Biochemist: The target is a bacterial ester cyclase: MERFTSEFLPTGDPALARKFISPDVVMHFGGGTQQGRDMYLGIVAANMKAFPDLKWTVEDMRAEGDTVAIRYTMTGTHEGPFAGVEATGRAIRAESMAFYRLAHGKIVEERAQLDMLSILQQMGAIPAP

The starting antibody Fv, numbered sequentially along each chain, is: VH: EVQLVQSGPEVKKPGASIKVSCRASGYTSTGALITWVRQAPGQGLEWMGWIFPKFNIKNSAQKFQGRVTMTTDTSTSTAYMEVRSLRSDDTAVYYCARLRLVARSPNYFDYWGQGTLVTVSS VL: DIVMTQSPLSLPVTLGQPASISCRSSRGLVDSHGVTRLNWFQQRPGQSPRRLIHNASNRLSGVPDRFSGSGSRTDFTLKISRVEAEDVGVYYCMQTLVDPFTFGQGTKVEIK

Structural biologist: Every structure and binding change discussed here is computed, and none has been confirmed by measurement.

Biochemist: The first variant combines VH I57L with VL D99N and F101S. VH I57 in CDR-H2 rests against target L117. In CDR-L3, VL F101 lies against target P127, which VL D99 only grazes. What happens?

Structural biologist: Predicted affinity decreases sharply, and no reliable pose emerges. Serine cannot cover a proline ring as phenylalanine does, which may contribute, but the three mutations cannot be separated. The starting design remains the incumbent.

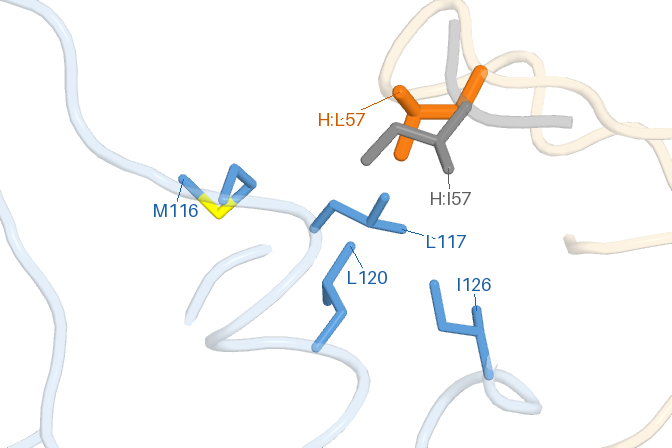
VH I57L is shown with target M116, L117, L120 and I126, with the old side chain gray, the new one orange and target residues blue. Dashes in these pictures mark polar contacts in a single prediction; the text counts only contacts that most of the models share.

Biochemist: What about VH W50M with R104I? VH W50 in CDR-H2 covers target I126 and P127. VH R104 in CDR-H3 lies along target A87 and T88 and hydrogen-bonds to the A87 backbone.

Structural biologist: The variant underperforms badly in silico, with no dependable binding mode. It gives up both a broad aromatic surface and a hydrogen-bond donor, and either loss could matter.

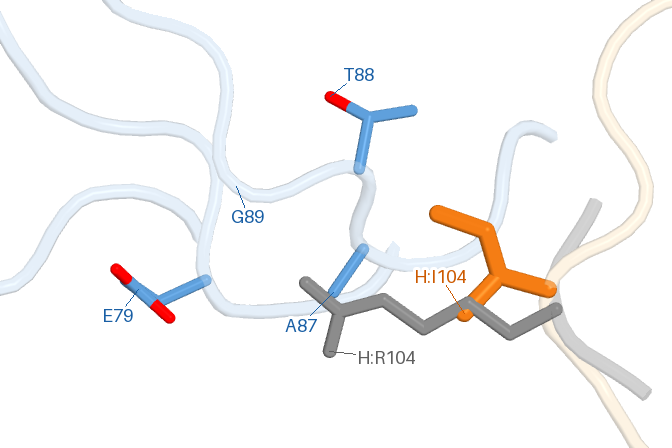
VH R104I is shown with target E79, A87, T88 and G89.

Biochemist: VH L101 in CDR-H3 sits against target A125 and I126. How does VH L101P fare?

Structural biologist: It is predicted to destabilize the complex severely, leaving no credible pose. Proline has little reach and restricts the backbone, so it may both withdraw contact and distort the loop.

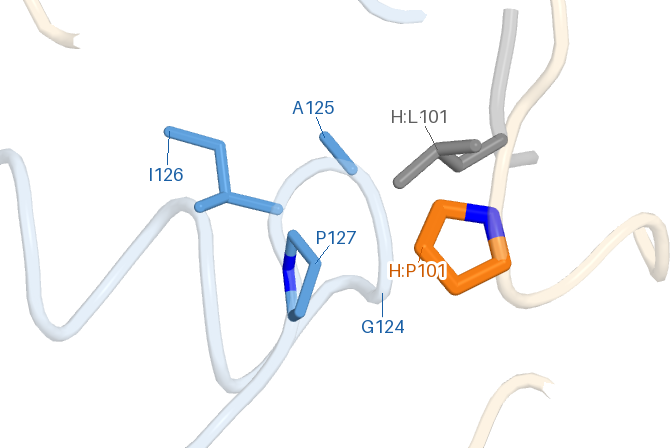
VH L101P is shown with target G124, A125, I126 and P127.

Biochemist: And VH F109P? That CDR-H3 phenylalanine has no consistent contact with the target.

Structural biologist: Predicted affinity decreases steeply, and the pose becomes uncertain. Target contacts do not explain this. The phenylalanine may support the base of the loop, or proline may bend it unfavorably.

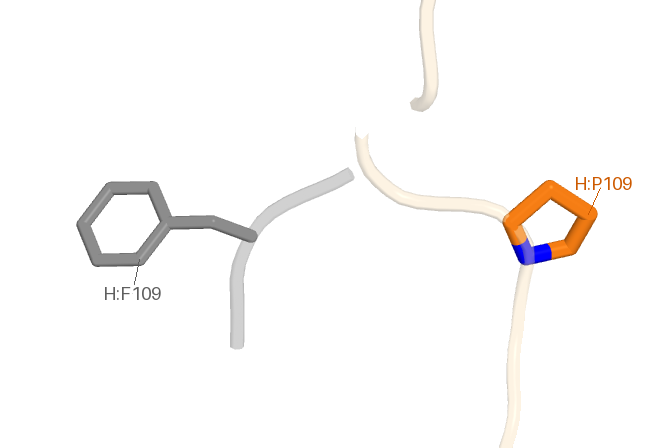
VH F109P is laid onto the earlier design's pose, with no target residue close enough to draw.

Biochemist: Next come VH W50D, VH L101M and VL L97F together. The two VH residues span target A125 to P127, while VL L97 in CDR-L3 brushes target P127 and A128.

Structural biologist: This variant greatly underperforms in silico and has no convincing pose. A charged aspartate seems poorly suited to the nonpolar patch the tryptophan covers, although the other mutations may share responsibility.

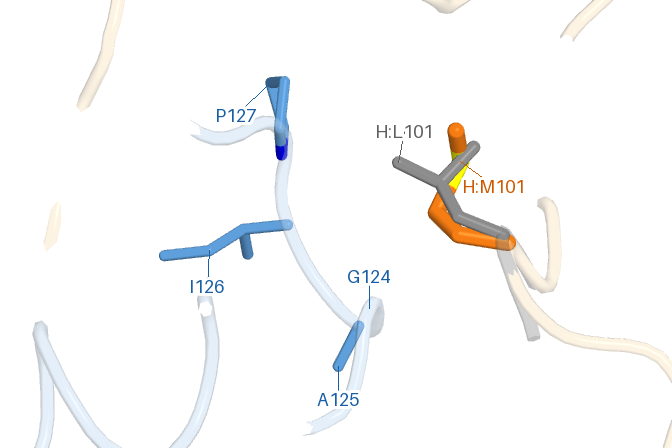
VH L101M, laid onto the earlier design's pose, is shown with target G124, A125, I126 and P127.

Biochemist: VL V35 in CDR-L1 makes only glancing contact with target R90. What does VL V35T do?

Structural biologist: Predicted affinity increases, and this variant becomes the incumbent. The threonine hydrogen-bonds to target R90. It keeps roughly the shape of valine while replacing a methyl with a hydroxyl, which probably gives the arginine a polar partner without demanding more room.

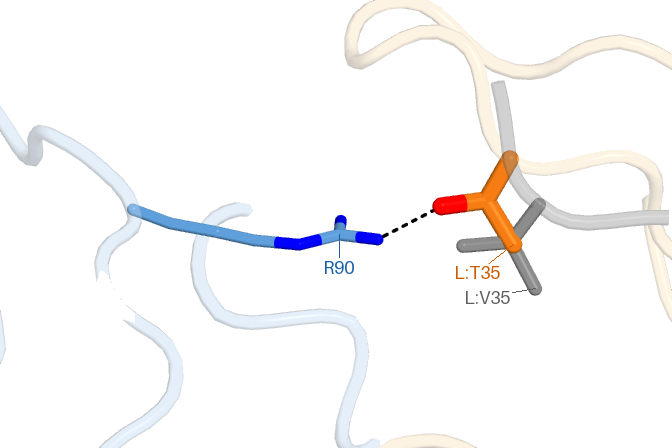
VL V35T is shown with target R90.

Biochemist: In this incumbent, VH F52 in CDR-H2 nestles against target V85, L120 and I126. What about VH F52Y?

Structural biologist: Predicted affinity is essentially unchanged, so the incumbent stays. Tyrosine retains target L120 and I126 and hydrogen-bonds to the target A83 backbone, but no longer rests on V85. The new bond may simply offset that loss and the cost of stripping water from a hydroxyl.

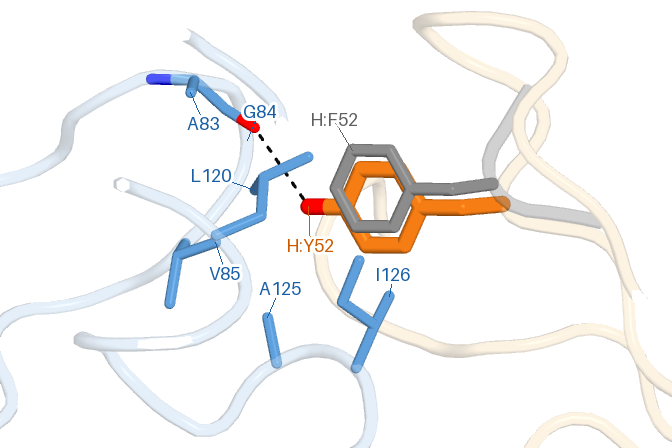
VH F52Y is shown with target A83, G84, V85, L120, A125 and I126.

Biochemist: VL R37 in CDR-L1 places its positive charge near target R90. How does VL R37W compare?

Structural biologist: It performs about level with the incumbent in silico and is not kept. The like-charge pairing disappears, but tryptophan only skims target R90 and G124, and VH L101 trades target A125 for P127. Apparently, relieving the repulsion is not enough here.

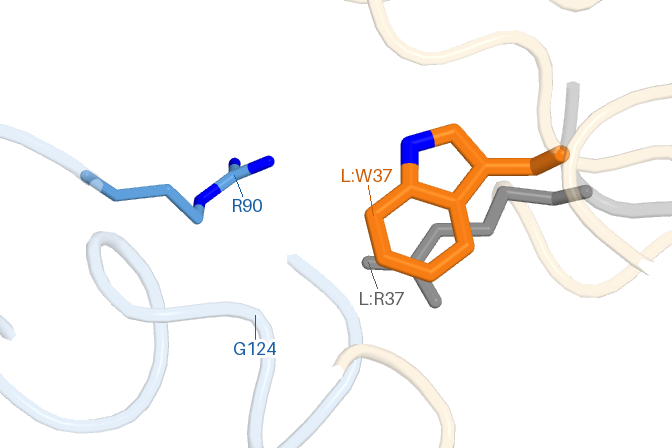
VL R37W is shown with target R90 and G124.

Biochemist: Suppose VH L101, still against target A125 and I126, is shortened by VH L101A.

Structural biologist: That is predicted to destabilize the complex greatly, and no trustworthy pose remains. Alanine lacks the backbone constraint of proline, so the result suggests that this position needs side-chain reach toward the target loop.

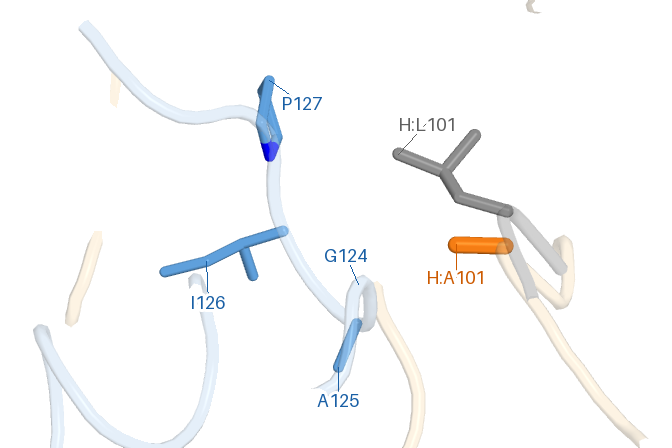
VH L101A is shown with target G124, A125, I126 and P127.

Biochemist: Now take VH F52L and F55S with VL V98L. VH F52 contacts target V85, L120 and I126, and VH F55, also in CDR-H2, contacts target A83, M116 and L120. VL V98 in CDR-L3 grazes target P127 and A128.

Structural biologist: Predicted affinity decreases, and the incumbent stands. VH L52 keeps target L120 and I126, VH S55 has no lasting contact, and VL L98 skims target A128 and P129. VH K54 also loses target A83, and VH L101 loses A125. Contacts appear elsewhere, at target T88, R90 and A91, but probably cannot repay the thinner nonpolar coverage from CDR-H2.

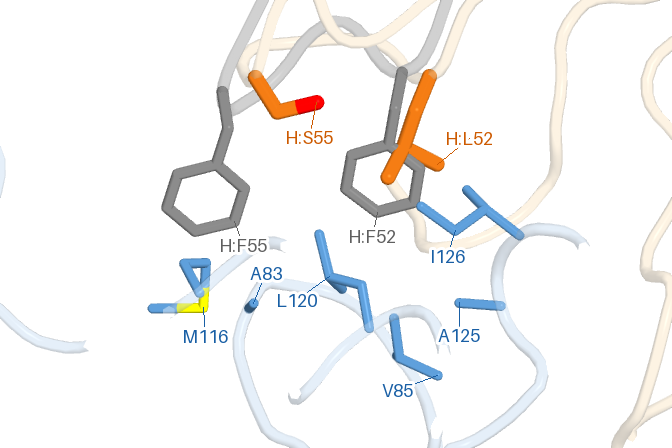
VH F52L and F55S are shown with target A83, V85, M116, L120, A125 and I126.

Biochemist: What if VH F52L comes with VH L101F and R104K? The first two positions meet at target I126, and in this incumbent VH R104 forms a salt bridge with target E79.

Structural biologist: The combination underperforms by a wide margin in silico, without a reliable pose. A rigid ring at VH 101 may fit the target loop poorly, but this variant cannot single it out.

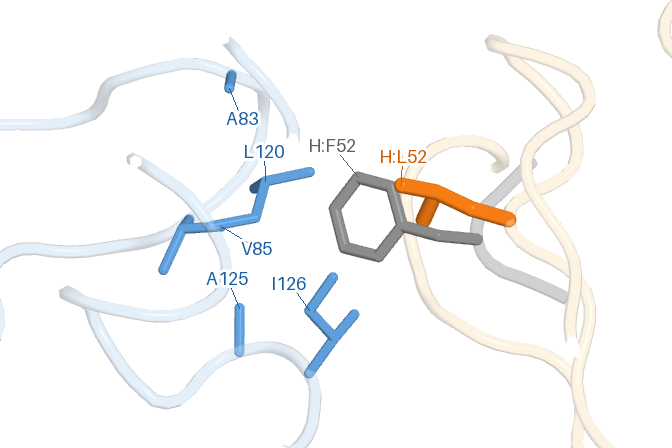
VH F52L, laid onto the earlier design's pose, is shown with target A83, V85, L120, A125 and I126.

Biochemist: Then consider VH R104K, at that same salt bridge, with VL L97I, where the leucine lightly touches target P127 and A128.

Structural biologist: Predicted affinity holds about steady, and neither mutation is carried forward. The lysine merely brushes target E79 and A87 to G89, while the isoleucine keeps the same light contacts. The salt bridge therefore seems dispensable, and the lysine alone is unlikely to explain the previous variant.

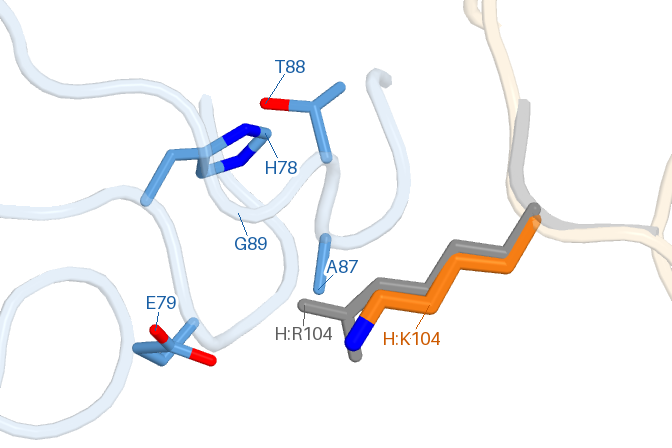
VH R104K is shown with target H78, E79, A87, T88 and G89.

Biochemist: How about VH I57F with VL V98T? The isoleucine rests on target L117, and the valine sits at the fringe of target P127 and A128.

Structural biologist: The pair is predicted to stabilize the complex and forms the new incumbent. VH F57 spreads across target M116, L117 and L120, VL T98 stays peripheral, and VL H33 gains contact with target Q122. Broader coverage of the nonpolar helix face is the likeliest reason, though neither mutation is tested alone.

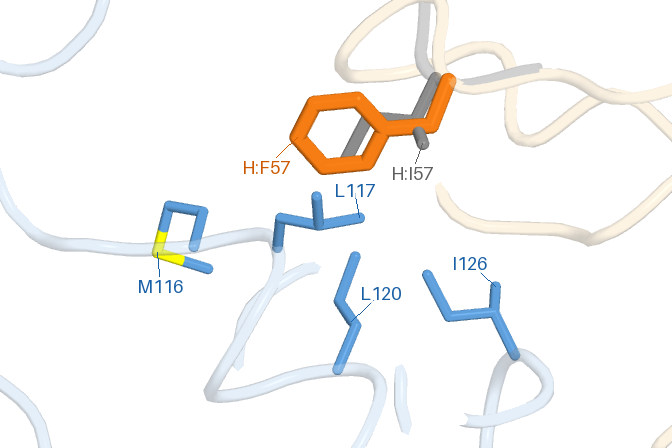
VH I57F is shown with target M116, L117, L120 and I126.

Biochemist: Next is VH L101R with VL H33Y and R37W. VH L101 lies on target A125 and I126, VL H33 in CDR-L1 touches target R90 and Q122, and VL R37 is still near the charge of R90.

Structural biologist: This variant outperforms the incumbent in silico and replaces it. VH R101 runs along target G124 to P127 and hydrogen-bonds to the backbone of G124 and I126. VL Y33 keeps the histidine's contacts and adds a hydrogen bond to the target A91 backbone, while VL W37 settles against target G124. VH R104 gains target A87 and T88 as VH V102 loses T88.

Arginine plausibly suits this loop because its long stem can lie against it while its tip reaches exposed carbonyls. The credit stays with the group, however, and VL R37W alone makes no clear difference in the earlier background.

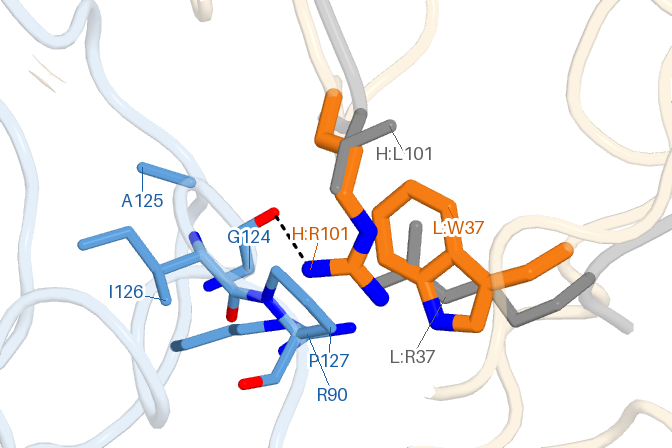
VH L101R and VL R37W are shown with target R90, G124, A125, I126 and P127.

Biochemist: VH F55 still covers target A83, M116 and L120. What does VH F55Y change?

Structural biologist: The complex is predicted to be about equally stable, so the phenylalanine stays. Tyrosine keeps the same partners, although VH R104 slips off target A87. The ring appears to do the work, with no evident role for the hydroxyl.

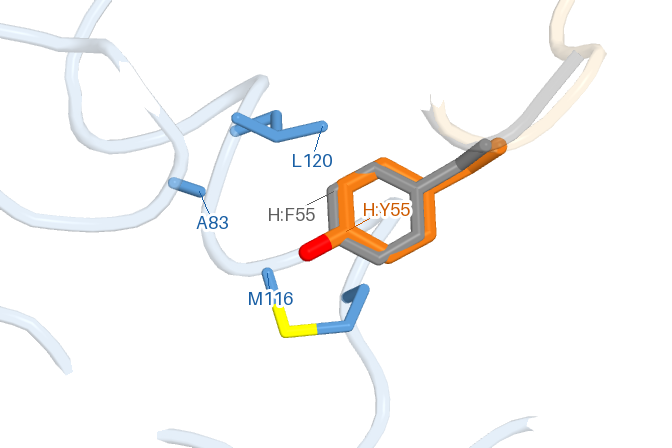
VH F55Y is shown with target A83, M116 and L120.

Biochemist: And VH W50V by itself, where the tryptophan lies over target I126 and P127?

Structural biologist: Predicted affinity decreases dramatically. Valine makes no stable target contact, and its neighbors suffer too: VH F52 loses target L120, VH K54 loses A83, and VH F57 loses M116. The large indole probably helps seat all of CDR-H2, consistent with the results for the methionine and aspartate variants.

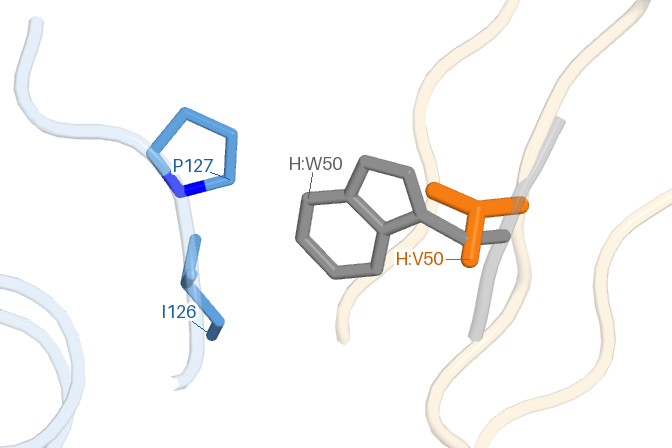
VH W50V is shown with target I126 and P127.

Biochemist: What about VH L33Q with F55Q? VH L33 in CDR-H1 grazes target A125 and I126, and VH F55 rests on target A83, M116 and L120.

Structural biologist: Together they are predicted to destabilize the complex severely, with no credible pose. Both put polar amides beside nonpolar surface, a likely mismatch, though their separate effects are unknown.

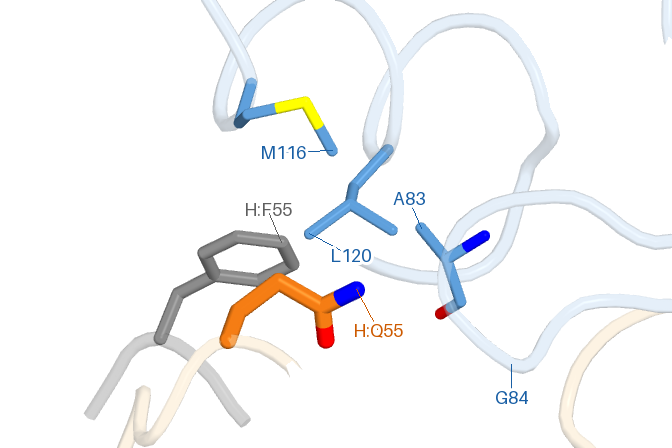
VH F55Q is shown with target A83, G84, M116 and L120.

Biochemist: Which design is best overall?

Structural biologist: The incumbent carrying VH I57F and L101R with VL H33Y, V35T, R37W and V98T. It far outperforms the starting design in silico, although its modelled interface is only moderately certain. Its sequence is: VH: EVQLVQSGPEVKKPGASIKVSCRASGYTSTGALITWVRQAPGQGLEWMGWIFPKFNFKNSAQKFQGRVTMTTDTSTSTAYMEVRSLRSDDTAVYYCARLRRVARSPNYFDYWGQGTLVTVSS VL: DIVMTQSPLSLPVTLGQPASISCRSSRGLVDSYGTTWLNWFQQRPGQSPRRLIHNASNRLSGVPDRFSGSGSRTDFTLKISRVEAEDVGVYYCMQTLTDPFTFGQGTKVEIK

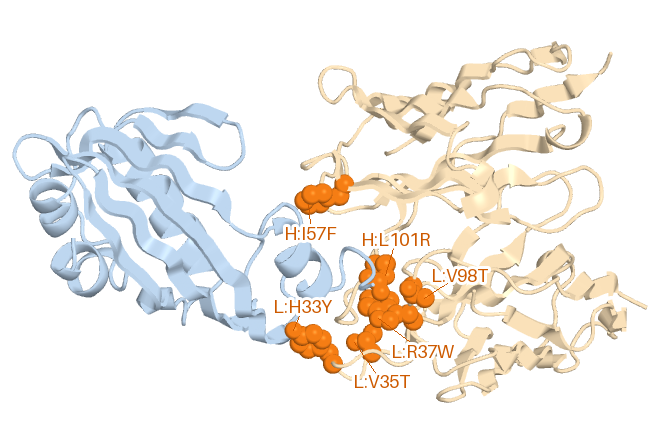
The whole final complex is shown with the target pale blue, the binder pale orange and the side chains that differ from the start as orange spheres.

Biochemist: So what does this target want from a binder?

Structural biologist: The predictions favor aromatic coverage of the nonpolar surface formed by target A83, M116, L117, L120, I126 and P127. That means tryptophan at VH 50, phenylalanine or tyrosine at VH 52 and 55, and probably phenylalanine at VH 57 and VL 101.

Along the target loop from G124 to P127, they favor arginine at VH 101, able to pack and hydrogen-bond, in company with VL W37 and Y33. Around target R90, they favor an acid at VL 31, where aspartate forms a salt bridge, and a small hydroxyl side chain at VL 35. VH 104, beside target A87 and T88, appears to accept arginine or lysine.

They argue against shrinking VH W50, placing alanine or proline at VH 101, introducing proline at VH 109 and, less conclusively, replacing the rings that face nonpolar surface with polar side chains.